A binder for this site on a glycoside hydrolase family 95-like protein, from an unclassified Flavobacterium, faces a mixed chemical problem. The target's strands and loops place nonpolar side chains beside charged ones, so covering the greasy surface risks cutting polar groups off from water. Every structure and effect described here comes from a computed model of the interface, and none is measured.

Target sequence: MLLQSNGNNSVIRFLPALPTNTDWSEGNVKGIRARNGFEVNFDWDNHKLTKAEIISKTGTECYVNLPEGMNVYDANDKKVNVKSAGIDIVMFPTQKGIKYEIK

Starting minibinder, 94 residues: DPVNLEINIPGMPEEAKAAFRPFKEAHKEFMADEDDYSEEDFKRFLAAADTLIEQIRNLNISESEKEMYIALIEFLREFMVEEYESWKAEQANQ

Structure prediction before any mutation:
Amino acid sequence: MLLQSNGNNSVIRFLPALPTNTDWSEGNVKGIRARNGFEVNFDWDNHKLTKAEIISKTGTECYVNLPEGMNVYDANDKKVNVKSAGIDIVMFPTQKGIKYEIK
Amino acid sequence: DPVNLEINIPGMPEEAKAAFRPFKEAHKEFMADEDDYSEEDFKRFLAAADTLIEQIRNLNISESEKEMYIALIEFLREFMVEEYESWKAEQANQ
């Protein structure tokens, strides 16, 4: 079941592992719109996610499927404290207009 | 402003870039008014995704490259489906 009963707890998810051919050695996607006023960008290198950006358009709480070993950082590159919200899902508050990095 | 979808993959052949253009335009049209999505624009976006997948399948590139592009298109399609369905559920509850 991919949808929540109310949508307020929608979870941003990224691609799983990418195919292992050399044409996927690096790349990015930018400008993905996400629920609750977020814009999402992500980069990959060596066939795996290396960084994501979540831009908060409205300042709402962000729910994201956080890849193992990665953390959320604010606009000052300071680690953001996150709360567990499910298996590999975390929640953190955001400020309107602020970009957060996952790396 | 950031409704313009960008896909940057080194070595992406020109035929693939050309095939992505209508899909990116359909995404832009669907996302033009994030407070009031259009079912017509959403259906056009879904059709654009399906058309793009078929165009990728017909390119003269390796099967591994096709799998890469199709996986990305399917991810983006599902992402937007979840966005539309979540918005629609919210409208039904107002």

The binder's first strand pairs with the target's backbone at Asn28 and Lys30, while its third helix runs across the target's Trp24, Ile32 and Arg35. Each candidate carries one substitution and is compared with the parent sequence, the best design so far.

Phe75Leu alters a third-helix residue whose ring rests against the target's Arg13, Phe14, Leu15 and Phe42. Predicted binding is unchanged. Of these partners leucine keeps only Phe42, so a fairly large nonpolar side chain seems able to stand in for the ring. The parent sequence stays, as it does whenever a candidate brings no gain.

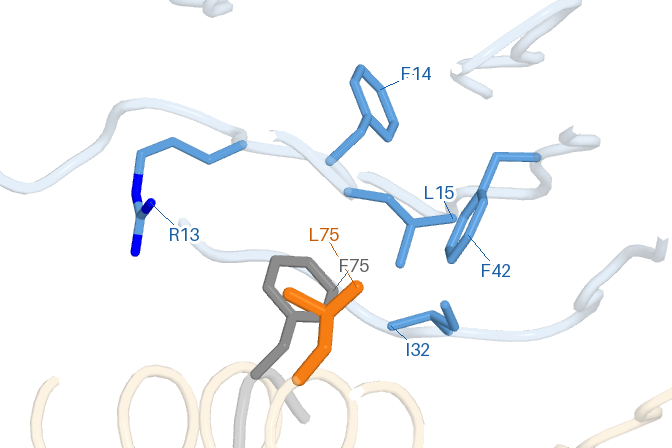
Phe75Leu beside target Arg13, Phe14, Leu15, Ile32 and Phe42, with the old side chain gray, the new one orange and the target's residues blue. In every panel, a dashed line is a polar contact in that particular model; only those that persist from model to model count as bonds in the text.

In the binder's first strand, Glu6Arg reverses the charge of a residue that shares a backbone hydrogen bond with target Lys30. No real change in affinity is expected. Arginine preserves the bond and lies against Lys30, probably tolerated because the pairing runs through main-chain atoms.

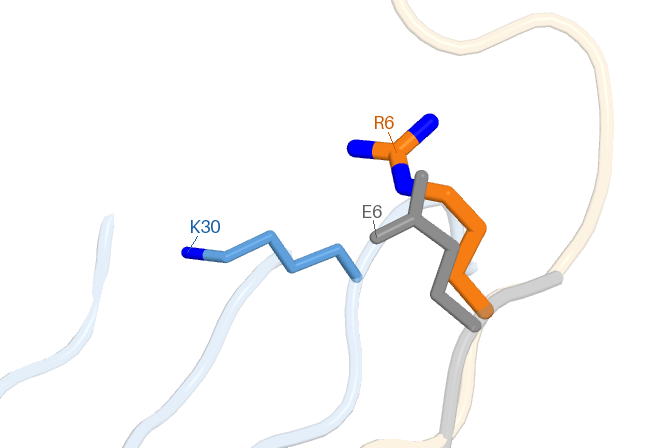
Glu6Arg and target Lys30.

Leu5Phe enlarges a binder loop residue that only grazes the target from Val29 to Ile32. This candidate is predicted to bind worse. The ring makes fuller contact with target Gly31 and Ile32, which does not explain the loss, though its bulk may be awkward so near the paired strands.

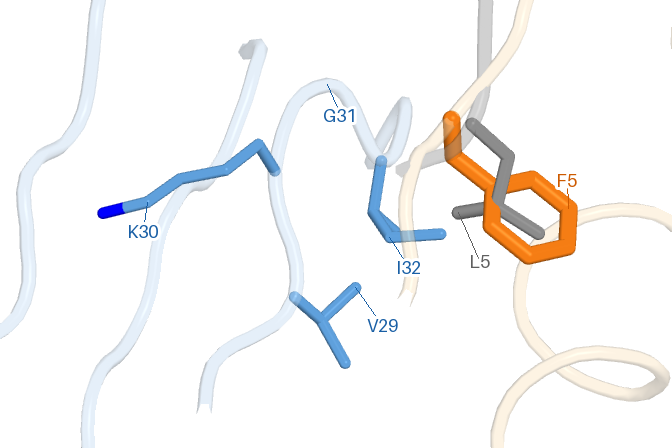
Leu5Phe with target Val29, Lys30, Gly31 and Ile32.

The binder's loop residue Glu34 forms a salt bridge with target Arg33, and Glu34Tyr removes its charge. The predicted effect is neutral. Tyrosine leans on Arg33 and hydrogen bonds to the backbone of target Ala34, while binder Asp35 pairs with target Arg35. These contacts may make up for the lost bridge.

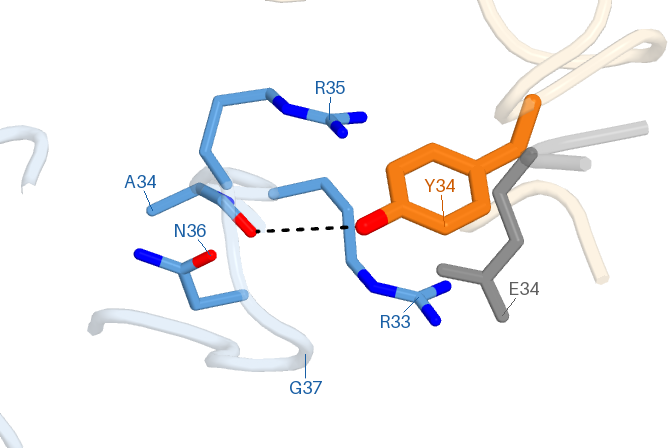
Glu34Tyr near target Arg33, Ala34 and Arg35.

On the third helix, Glu65Leu replaces an acid that sits close to another acid, the target's Asp23. Predicted binding stays about the same. Leucine scarcely reaches Asp23, and the lack of benefit suggests that the like charges cost little, perhaps because water screens them.

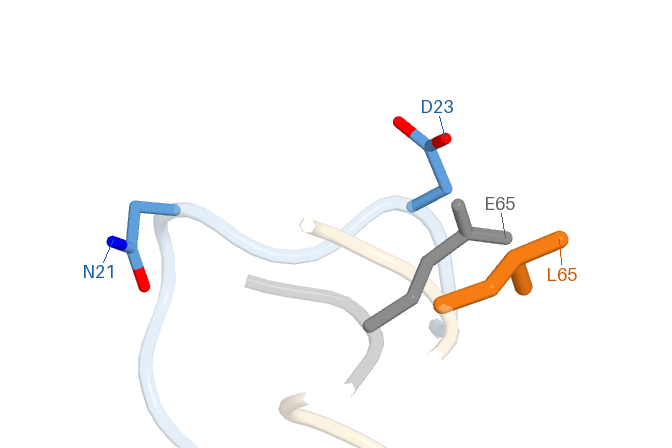
Glu65Leu with target Asn21 and Asp23.

Glu65Asp keeps the negative charge near target Asp23 but shortens the side chain. Affinity is again expected to hold level. Aspartate only brushes target Thr22, Asp23 and Trp24, consistent with this position contributing little in the present pose.

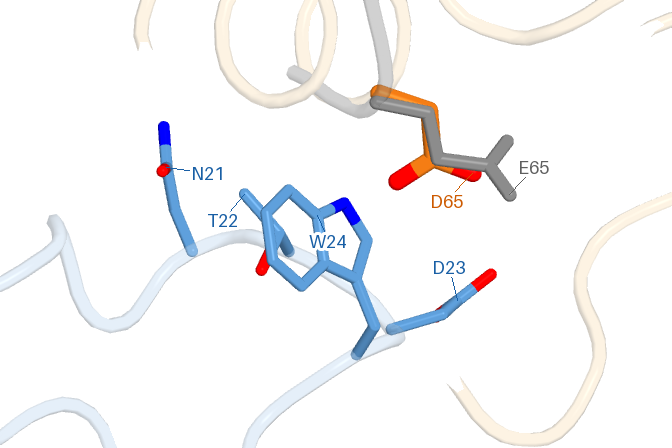
Glu65Asp beside target Asn21, Thr22, Asp23 and Trp24.

Phe75Val puts a small, branched side chain where the binder's ring meets target Arg13, Phe14, Leu15 and Phe42. The substitution is expected to reduce affinity. Valine finds no lasting contact with the target, and the binder shifts its pose. It is probably too short to span a gap that leucine can still cross.

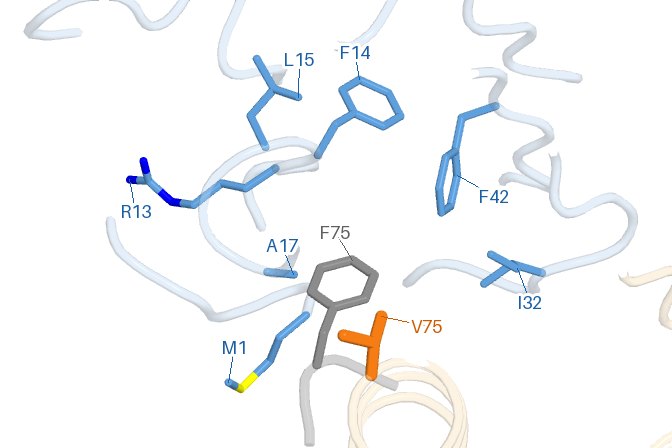
Phe75Val with target residues including Arg13, Phe14, Leu15 and Phe42.

Glu6Ser trims the binder residue whose backbone pairs with target Lys30. The predicted effect is negligible. Serine holds the same hydrogen bond, and with acidic, basic and small polar residues all faring alike, the backbone appears to do the work here.

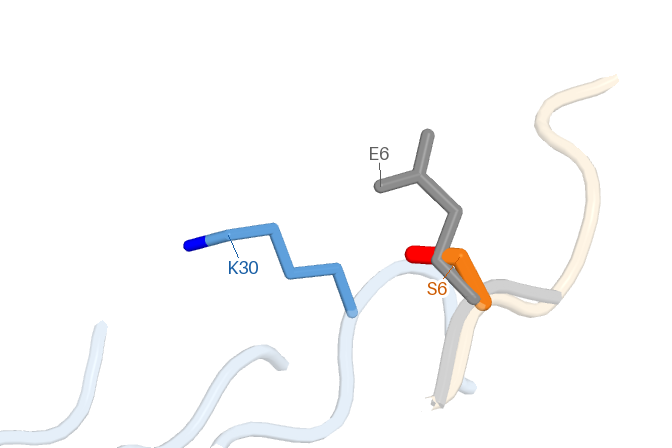
Glu6Ser next to target Lys30.

Leu72, in the binder's third helix, nestles against target Trp24 and Val29, and Leu72Met swaps its branched side chain for a linear one. The predicted effect is strongly negative. Methionine touches the same residues, so the contacts alone do not account for so large a drop. Leucine's shape may fit more snugly, and a flexible methionine may cost more to hold in place.

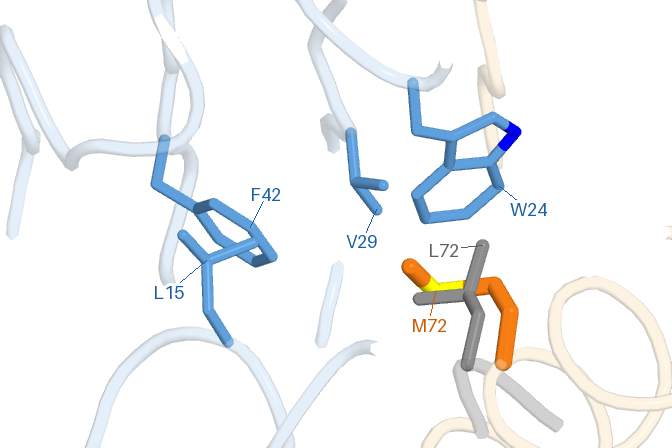
Leu72Met among target Leu15, Trp24, Val29 and Phe42.

Farther along that helix, Glu85Leu changes a residue with no persistent target contact. The candidate is predicted to bind much as the parent sequence does. Leucine also stays clear of the target, leaving its nonpolar surface nothing to cover.

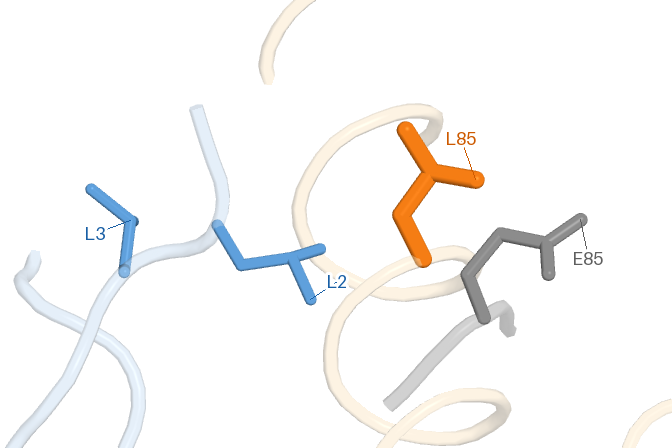
Glu85Leu with target Leu2 and Leu3.

Phe75Asn offers a small amide in place of the ring lying against target Arg13, Phe14, Leu15 and Phe42. Predicted binding is reduced. Asparagine touches target Met1 and Leu3 instead, while binder Leu72 loses target Val29 and binder Phe79 loses target Ala34. Like valine, it probably lacks the bulk to fill this space, and it gains no hydrogen bond in return.

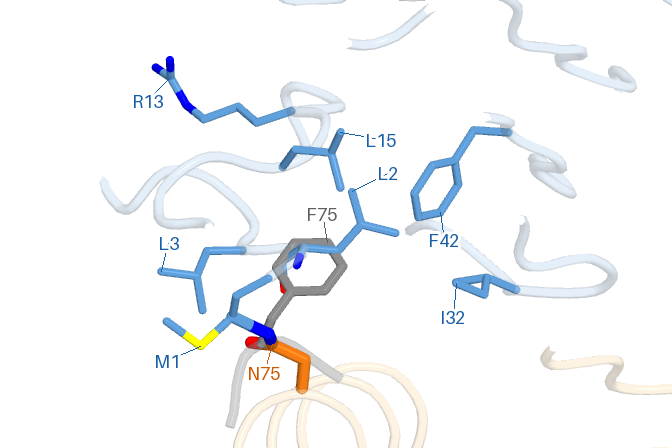
Phe75Asn with target residues including Met1, Leu3, Leu15 and Phe42.

Glu34Asp shortens the binder acid that pairs with target Arg33. Affinity is expected to remain similar. Aspartate loses the salt bridge and merely skims target Arg33 and Arg35. Taken with the tyrosine result, this suggests that the bridge is dispensable.

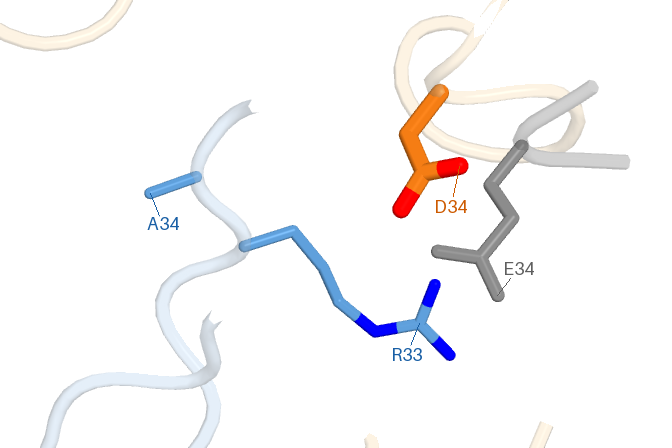
Glu34Asp beside target Arg33 and Ala34.

Phe75Tyr adds a hydroxyl to the ring that contacts target Arg13, Phe14, Leu15 and Phe42. This substitution is expected to enhance affinity, and the candidate becomes the parent sequence. The pose shifts, placing tyrosine against target Leu3, Gln4 and Ile32, with hydrogen bonds to Ser5 and the backbone of Arg33. Binder Leu5 and Ile9 gain target Ile32 and Trp24 respectively, while binder Leu72 loses target Val29. Tyrosine likely succeeds by combining the bulk that valine and asparagine lack with a polar tip that finds partners, although the wider rearrangement may contribute.

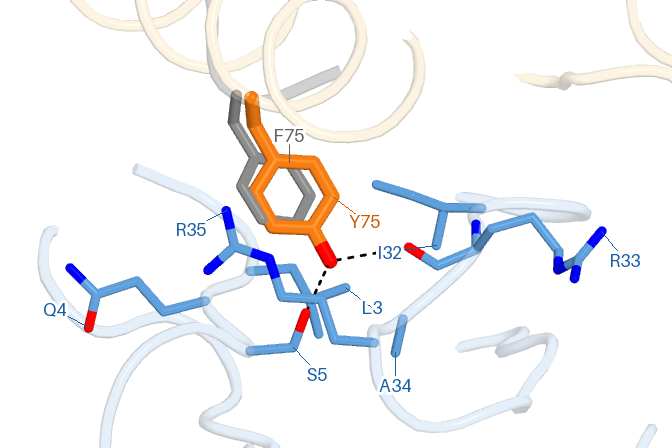
Phe75Tyr, with the old binder laid onto the new pose, among target Leu3, Gln4, Ser5, Ile32 and Arg33.

With Tyr75 carried forward, Ala89Val enlarges a residue late in the third helix that has no stable contact with the target. There is no appreciable predicted effect. Valine makes none either, presumably because the position is too far from the interface.

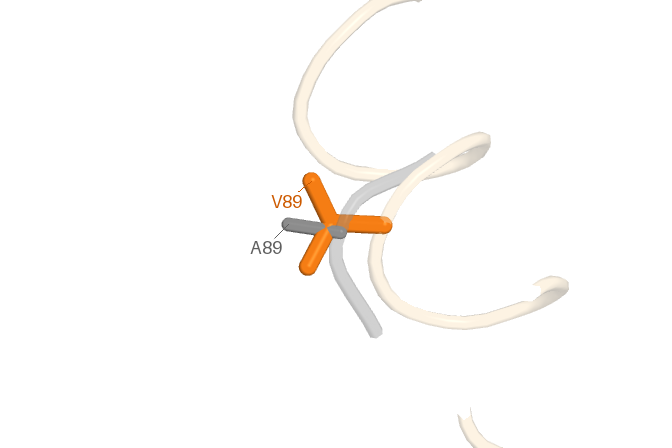
Ala89Val, with no target residue close enough to be drawn.

Gly11Leu gives a side chain to a binder loop position in faint contact with target Asp23. The candidate is predicted to bind neither better nor worse. Leucine does settle against Asp23, but a charged residue is a poor partner for a hydrocarbon, which may be why the contact earns nothing.

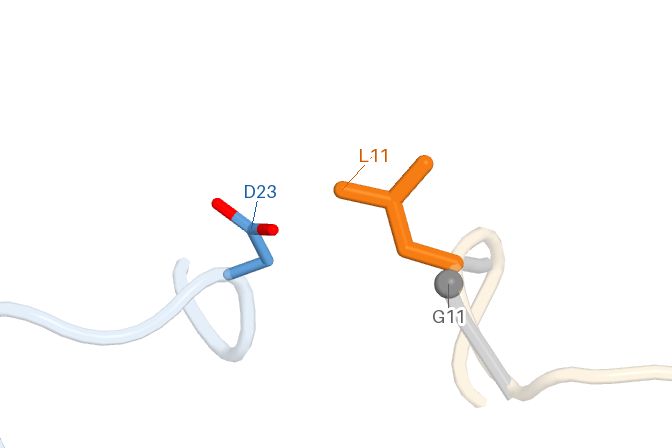
Gly11Leu and target Asp23.

In the current pose, the third helix's Met68 touches target Met1, Leu2, Leu18, Pro19 and Trp24, and Met68Ala cuts it back to a methyl group. Predicted binding is improved, so this candidate becomes the parent sequence. Alanine retains Pro19 and Trp24, while binder Glu65 gains a hydrogen bond to Trp24 and binder Tyr75 adds packing against target Ser5. The smaller side chain may let the helix seat more closely.

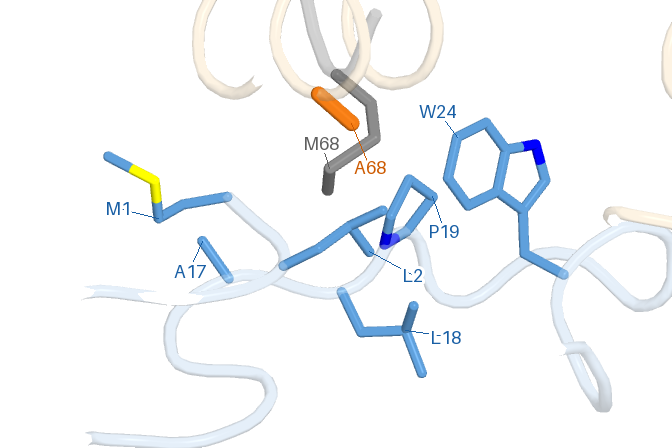
Met68Ala with target Met1, Leu2, Leu18, Pro19 and Trp24.

Glu65Arg reverses the charge of a binder residue that remains near target Asp23 and now both rests on and hydrogen bonds to target Trp24. The predicted effect is negative, and the substitution is not kept. Arginine forms a salt bridge with Asp23 but gives up Trp24, and binder Val3 loses target Gly31. The Trp24 interactions may be worth more than the charge pair. Leucine and aspartate were tolerated here in the earlier parent sequence, which had no such interactions to lose.

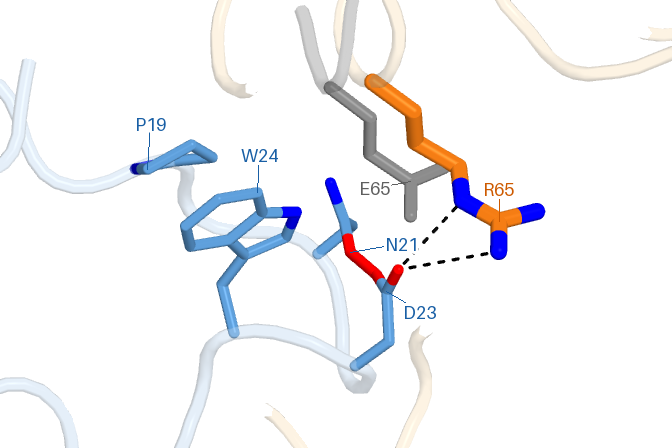
Glu65Arg beside target Pro19, Asn21, Asp23 and Trp24.

The best design overall carries Phe75Tyr and Met68Ala. It is predicted to bind better than the starting minibinder, and its interface is modelled with confidence.

Final sequence: DPVNLEINIPGMPEEAKAAFRPFKEAHKEFMADEDDYSEEDFKRFLAAADTLIEQIRNLNISESEKEAYIALIEYLREFMVEEYESWKAEQANQ

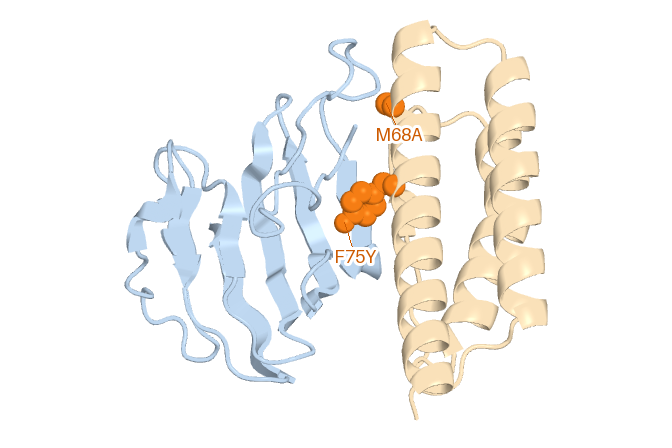
The whole final complex, with the target pale blue, the binder pale orange and the side chains that differ from the start as orange spheres.

For this target, the predictions favor a binder that pairs its backbone at positions 6 and 8 with target Lys30 and Asn28, with wide freedom of side chain at 6. Along the binder's third helix, they favor tyrosine at 75, whose ring and hydroxyl engage the surface formed by target Leu3, Ser5, Ile32 and Arg33. They also favor a small residue at 68 against target Pro19 and Trp24, with glutamate kept at 65 to bond to Trp24. Binder Ile9, Leu76 and Phe79 supply further nonpolar contact in the model, though none was varied.

The predictions disfavor valine or asparagine at binder position 75, phenylalanine at 5, arginine at 65 and especially methionine for leucine at 72, although the substitutions at 5 and 72 were tried only in the starting pose. Extra nonpolar bulk at 11, 85 or 89 brings no expected gain, and the salt bridge from 34 appears optional. Overall, the modelled site rewards well-fitted side chains and hydrogen bonds more than added contact or charge pairing alone.